# Side-chain swaps in a nanobody against a DUF2019 protein

The target was a DUF2019 domain-containing protein from Hyphomicrobiales.

Target sequence: MILSKMPLDKLVDRFEKSCLEQYDASMNFNNSRYNRAFDAMMAVANELRSRPGDQRRSLVSLYDHPNEQVRLKAAIHTLALFSDDAREVLQKLVDDRIFPQSADASGMLRGLDEGTYVPE

Starting nanobody, numbered sequentially along the chain: QVQLVESGGGLVQAGGSLRLSCAASGFTFSTAVMHWYRQAPGKEREWVAAIEGGGGITHYADSVKGRFTISRDNAKNTVYLQMNSLKPEDTAVYYCNVVLRAYGGHRDDYWGQGTQVTVSS

A model of the two together, with the target as the first chain:
């Protein structure tokens, strides 16, 4: 199915699945598989962004997901919409020391604070 | 070009200590998460320790917690692994590793050539 015709709930499911694939690929040191899953996730995020009202807002439902990679990516891709809430999700990953996602979250927070990363 | 060069390995008796170094170049060291891995003969490579950029937060595998200390010197672009109370099961080739990605982007892993640590009974 073409992403532009996919229902919102299916897009969120696809985002989740691509994050879970990133997680599994990283645990197996498989960069090619990780990067393909990352590209698939980005395609979904871009489609959500392009929909009226910026439907990346639907990713907020993933903030309490049991998988830390899903929580990490949901927070990152909602920073432009819900800065405080997304930062809180990132900060919790750091505080709970859920490595390696906590290191990615720490790097994002630093980039946001220093202005070297500007969410769009 | 990313380069990672480990040094400081050698032969040591059980209970002894060694300090490994990894000199890094070709990337922004101060913000990168640096890792140590090890691989014993006939075993899969296993993660040992990591140190984050910025705040210097450290992480350890359970098998080395309390005995090994990872540290970094950003002025020298060097990461260290202080290994105390060494056991024969710590015998392995130790590898320095960095995973580079900009703010959750594509992933690139880089590895050093490794340095041998041998712990005798």
């Amino acid at each position: 199915m073409i992403l532009s015709k996919m229902p919102l709930d299916k897009l969120v499911d696809r985002f989740e699945k691509s994050c879970l694939e990133q997680y599994d690929a990283s645990m197996n040191f498989n960069n090619s598989r990780y990067n393909r899953a990352f590209d698939a996730m980005m395609a979904v995020a871009n489609e959500l962004r392009s929909r009226p009202g910026d439907q990346r807002r639907s990713l907020v439902s993933l903030y309490d997901h049991p998988n830390e990679q899903v929580r990490l990516k949901a927070a990152i891709h909602t920073l432009a919409l819900f800065s405080d809430d997304a930062r809180e999700v990132l900060q919790k990953l750091v505080d709970d020391r859920i490595f390696p996602q906590s290191a990615d979250a720490s790097g994002m927070l630093r980039g946001l604070d220093e202005g070297t990363y500007v969410p769009e | 070009q990313v380069q990672l060069v480990e040094s400081g390995g050698g032969l040591v008796q059980a209970g002894g200590s060694l300090r490994l170094s990894c000199a890094a170049s070709g990337f922004t060291f101060s913000t990168a998460v640096m890792h140590w891995y090890r691989q014993a003969p006939g075993k899969e490579r296993e993660w040992v320790a990591a140190i984050e950029g910025g705040g210097g937060i450290t992480h350890y595998a359970d098998s080395v917690k309390g005995r090994f200390t990872i540290s970094r010197d950003n002025a020298k672009n060097t990461v260290y692994l202080q290994m105390n109370s060494l056991k024969p099961e710590d015998t392995a080739v130790y590898y320095c590793n960095v995973v580079l990605r900009a703010y959750g982007g594509h992933r690139d892993d880089y590895w050093g050539q490794g340095t041998q640590v041998t712990v005798s009974s």

All structures and outcomes here were computed rather than measured, so real binding may differ.

## E52Q

In the first mutant, glutamine replaced the nanobody's CDR2 residue E52, which had rested against target A103. The swap was predicted to be deleterious and was dropped. Q52 only grazed target F99 and A103. The two side chains are similar in size, so charge or hydrogen bonding may have mattered, although E52 had shown no salt bridge.

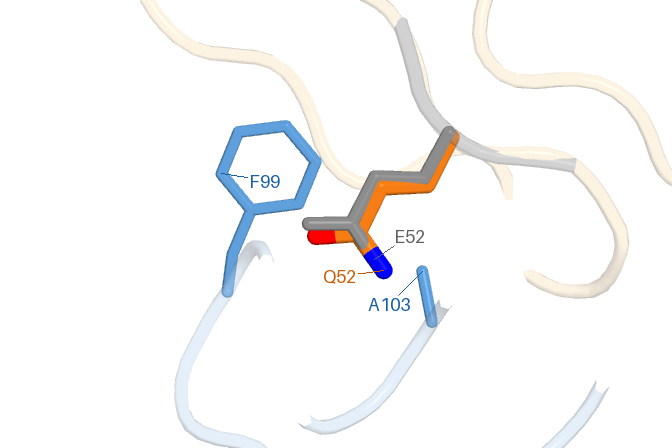
E52Q near target F99 and A103, with the old binder laid onto the new pose, the old side chain gray, the new one orange and target residues blue. Throughout, dashed lines are the polar contacts of just the one model drawn; the discussion ignores those that don't recur across predictions.

## Y103F and D109E

In CDR3, Y103 had lain across target G107, M108, G111, T116 and Y117, hydrogen bonding to T116, while D109 had touched target N31. Together the swaps were predicted to be neutral, and neither was kept. F103 lost G107 and the hydrogen bond but retained the other contacts, while E109 formed a hydrogen bond to N31. Elsewhere, binder H106 gained packing with target D39, and binder H35 left target F99. Gains and losses may have cancelled.

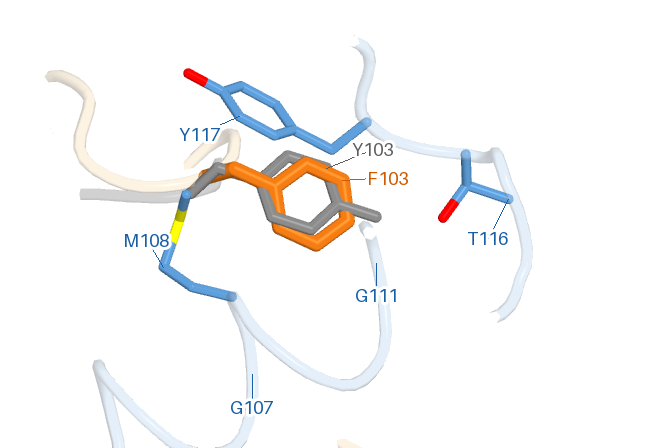
Y103F beside target G107, M108, G111, T116 and Y117.

## G54I

G54 in CDR2 had only skimmed target R110. Isoleucine here was predicted to be beneficial, and this mutant became the working design. I54 settled against R110, and binder H106 again gained packing with target D39. Arginine has a hydrocarbon stem below its charged tip, which probably offered isoleucine a surface that glycine could not cover.

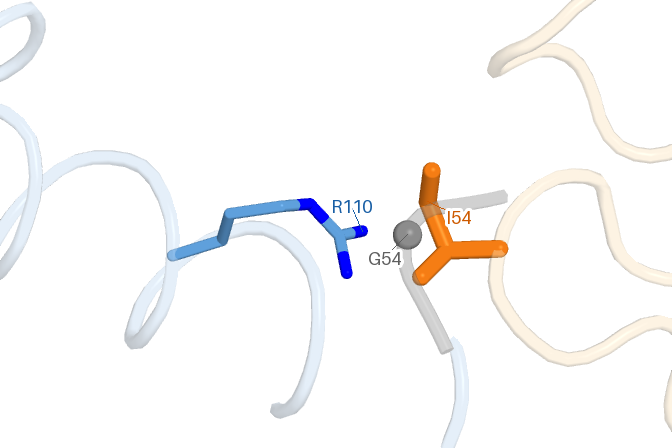
G54I next to target R110.

## V33I and H59Y

Both V33 in CDR1 and H59 in CDR2 had pressed against target F99. The prediction for this pair was deleterious, so it was discarded. Y59 held on to F99, reached target R97 and hydrogen bonded to S102, and binder T58 gained a backbone hydrogen bond with R97. However, I33 traded F99 for A103, and binder R107 lost a hydrogen bond to target S26. The larger residues may have disturbed the fit around F99, but neither could be blamed alone.

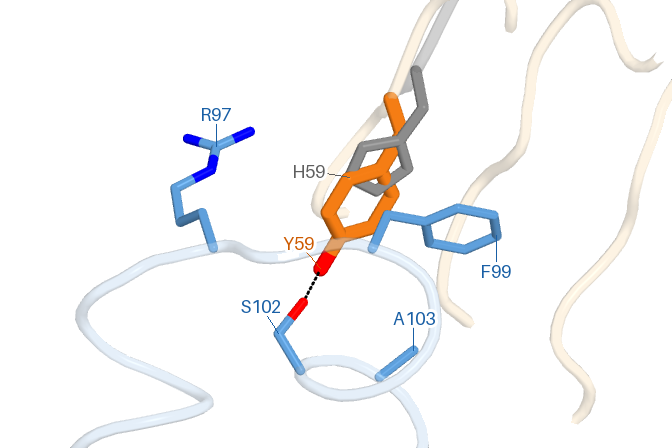
H59Y with target R97, F99, S102 and A103.

## I57Y

I57 in CDR2 had made no consistent contact with the target. Tyrosine was predicted to be neutral, leaving the working design unchanged. Y57 lay against target R97 and hydrogen bonded to it, so the contacts did not explain the lack of benefit.

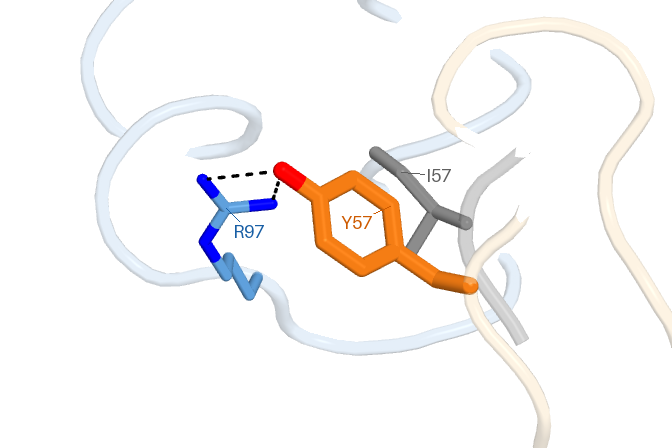
I57Y beside target R97.

## Y103I and D109E

In the working design, Y103 covered target G107, M108, G111 and Y117 and hydrogen bonded to T116, while D109 hydrogen bonded to target N31. This double mutant came out neutral in the prediction and was set aside. I103 touched only M108 and Y117, and E109 preserved the N31 bond. At least alongside E109, hydrophobic contact with M108 and Y117 seemed sufficient without an aromatic ring.

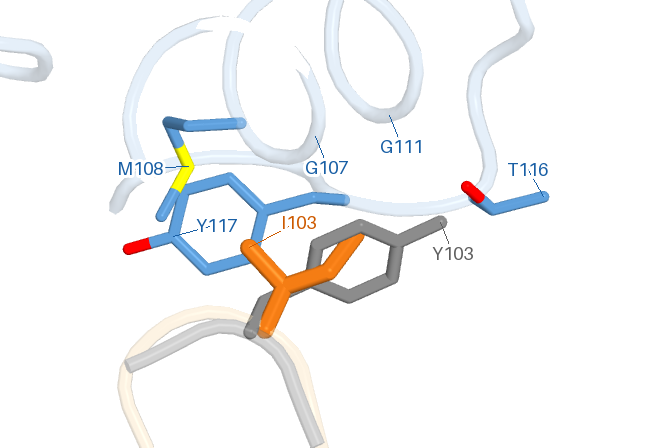
Y103I among target G107, M108, G111, T116 and Y117.

## G55T

G55 in CDR2 had no steady partner on the target. The swap to threonine was predicted to be neutral and was not retained. T55 just brushed target S106, probably too lightly to matter.

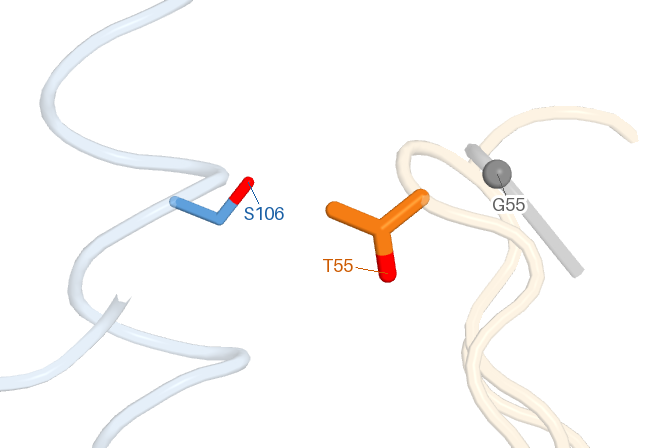
G55T near target S106.

## G104W and H106Y

In CDR3, G104 had lightly touched target F38, K73 and M108. H106 had sat against target N35, F38 and D39, with a hydrogen bond to D39. The combined effect was predicted to be neutral, and the working design stood. W104 spread over target G107, M108, G111 and Y117, and binder T31 reached target R110, but Y106 lost D39. Added nonpolar contact may have offset the missing polar one.

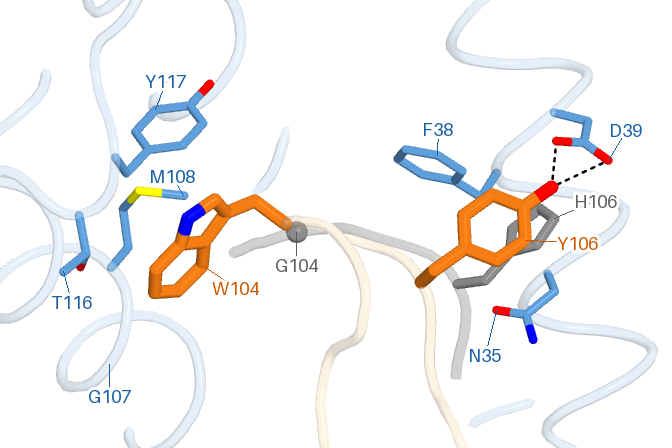
G104W and H106Y with target N35, F38, D39, G107, M108, T116 and Y117.

## R101S

R101 in CDR3 had formed a salt bridge with target D104. Shortening it to serine was predicted to be beneficial, so R101S joined G54I in the working design. S101 had no lasting target contact, which left the gain unexplained. Possibly the cost of confining and desolvating a long arginine had outweighed its salt bridge.

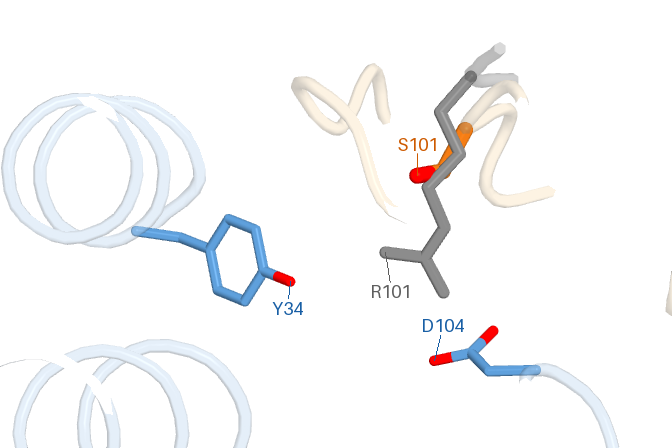
R101S near target Y34 and D104.

## V99L

The nanobody's V99, in CDR3, had not consistently touched the target. Leucine was predicted to be deleterious, and valine stayed. L99 made glancing contact with target P100 and D104, and the nanobody shifted on the target. The longer side chain may have crowded the interface or altered the base of the loop.

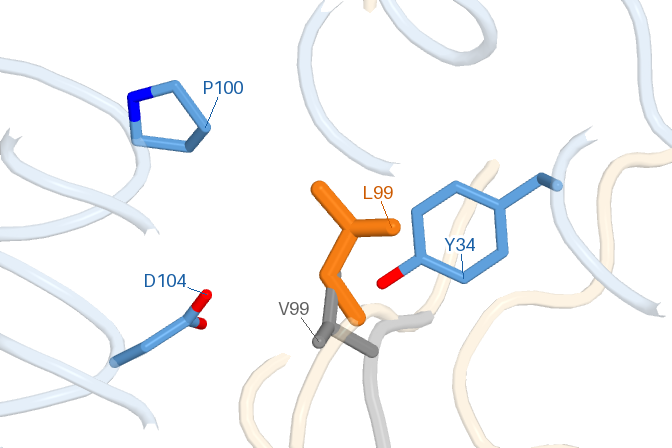
V99L with target Y34, P100 and D104, the old binder laid onto the new pose.

## E52N

By this stage, binder E52 lay against both F99 and A103 of the target. Asparagine was predicted to be strongly deleterious and was rejected. N52 retained only F99, and the pose moved. Binder H35 and A50 slid from target F99 to F29, while framework Y37 lost F29. Like glutamine, asparagine lacks the negative charge, suggesting that the carboxylate helped set the docking position.

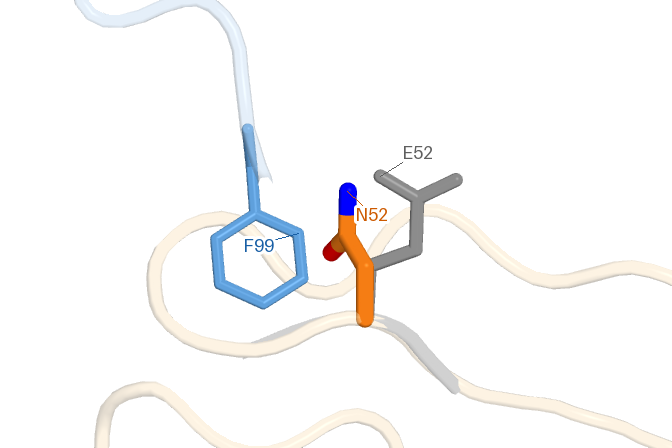
E52N beside target F99, with the old binder overlaid on the new pose.

## E52K

This mutant reversed the charge of the same glutamate next to target F99 and A103. The predicted effect was strongly deleterious, so E52 remained. K52 found no stable partner, and the nanobody moved again. Its H35 and A50 switched to target F29, Y37 came away, and I54 met target F99. This fitted a preference for glutamate, though the contacts did not reveal why its charge would matter.

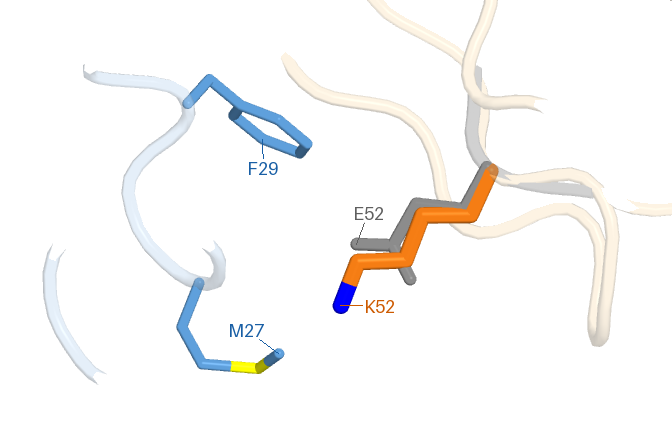
E52K with target M27 and F29, the old binder superimposed on the new pose.

## V33P

V33 in CDR1 had been one of the residues surrounding target F99. Proline there was predicted to be deleterious and was not carried forward. P33 lost F99 and scarcely reached A103. Isoleucine had also lost F99 in the earlier double mutant, so valine's shape probably suited this spot. Proline may also have strained the backbone.

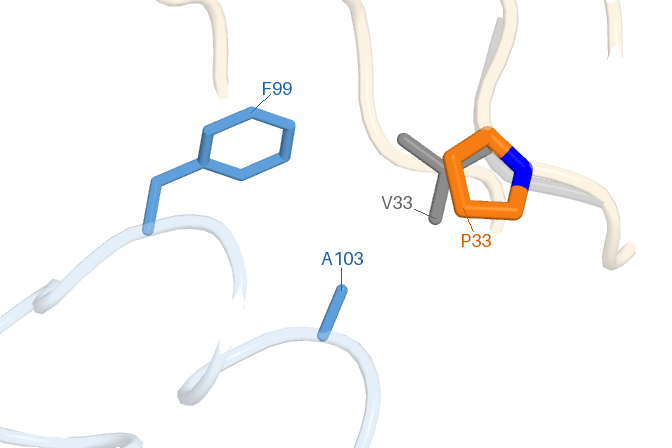
V33P near target F99 and A103.

## R107W

R107 in CDR3 had hydrogen bonded to target S26, leaned on Y34 and made a backbone hydrogen bond with N35. Tryptophan was predicted to be deleterious, and the working design kept arginine. W107 contacted S26, N31 and Y34 and preserved the backbone bond, but the S26 hydrogen bond disappeared, and binder I54 lost target R110. A rigid ring was probably a poor substitute for a flexible hydrogen bond donor at this polar patch.

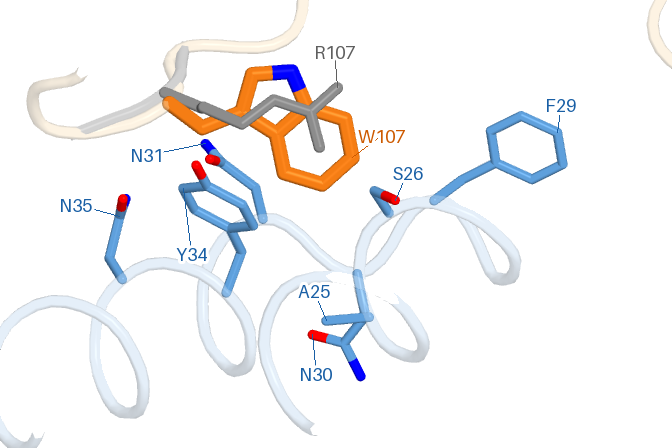
R107W among target A25, S26, F29, N30, N31, Y34 and N35.

## G55T and I57Y

Two CDR2 swaps previously tried separately were combined here. G55 had lacked a steady contact, and I57 had only grazed target R97. The pair was predicted to be strongly beneficial, and both were kept.

Y57 nestled against target V94 and R97 and hydrogen bonded to the V94 backbone, while T55 lightly touched V94 and S106. Nearby, binder E52 gained packing and a hydrogen bond with target S102, and I54 reached target S106. Threonine may have shaped the loop so that tyrosine and its neighbours sat better. However, the neutral single swaps had preceded R101S, so that background could also have contributed.

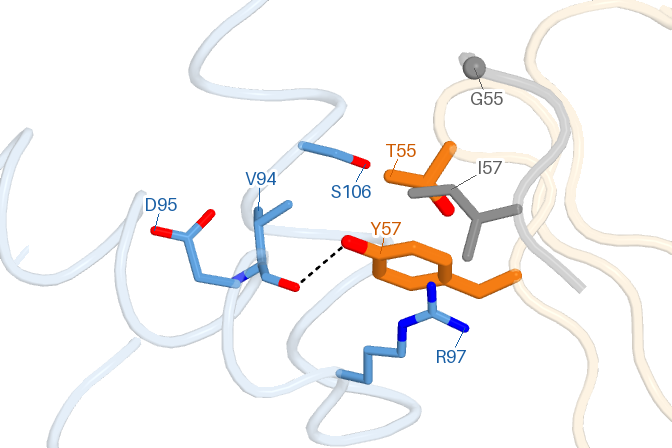
G55T and I57Y with target V94, D95, R97 and S106.

## G54I, G55T, I57Y and R101S together

The best design overall carried these four swaps, which together were predicted to be strongly beneficial relative to the start. Its interface was modelled with confidence.

Final nanobody: QVQLVESGGGLVQAGGSLRLSCAASGFTFSTAVMHWYRQAPGKEREWVAAIEGITGYTHYADSVKGRFTISRDNAKNTVYLQMNSLKPEDTAVYYCNVVLSAYGGHRDDYWGQGTQVTVSS

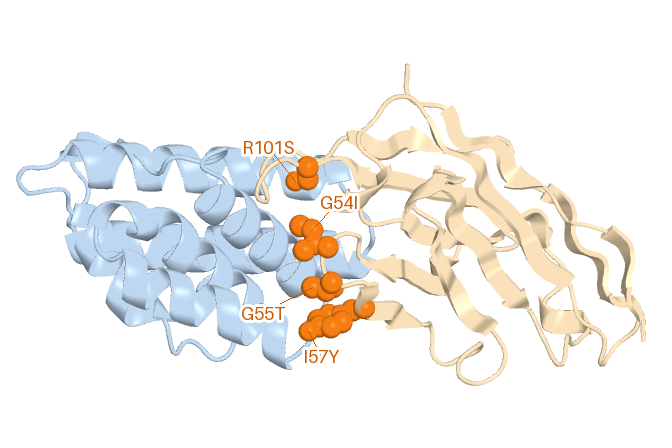
The whole final complex, with the target pale blue, the binder pale orange and side chains that differ from the start as orange spheres.

## What the predictions favored against this target

The predictions favored a close fit around target F99, supplied by binder V33, H35, A50, E52 and H59, with framework aromatics Y37 and W47 covering target F29. Valine at 33 and especially glutamate at 52 fared best among the residues tried. The rest of CDR2 did best with hydrophobic I54 against target S106 and R110, and with T55 accompanying a Y57 that reached target V94 and R97.

In CDR3, the models preferred a small serine at 101 and a flexible donor, R107, facing target S26. Position 103 accepted different hydrophobic side chains against target M108 and Y117, at least with D109E. Binder H106 and D109 supplied hydrogen bonds to target D39 and N31, though both were replaceable within neutral pairs.

The swaps to avoid were amides or lysine at 52, proline at 33, V33I paired with H59Y, leucine at 99 and tryptophan at 107. Extra contacts alone were a poor guide, and every mutant that shifted the pose was predicted to be deleterious.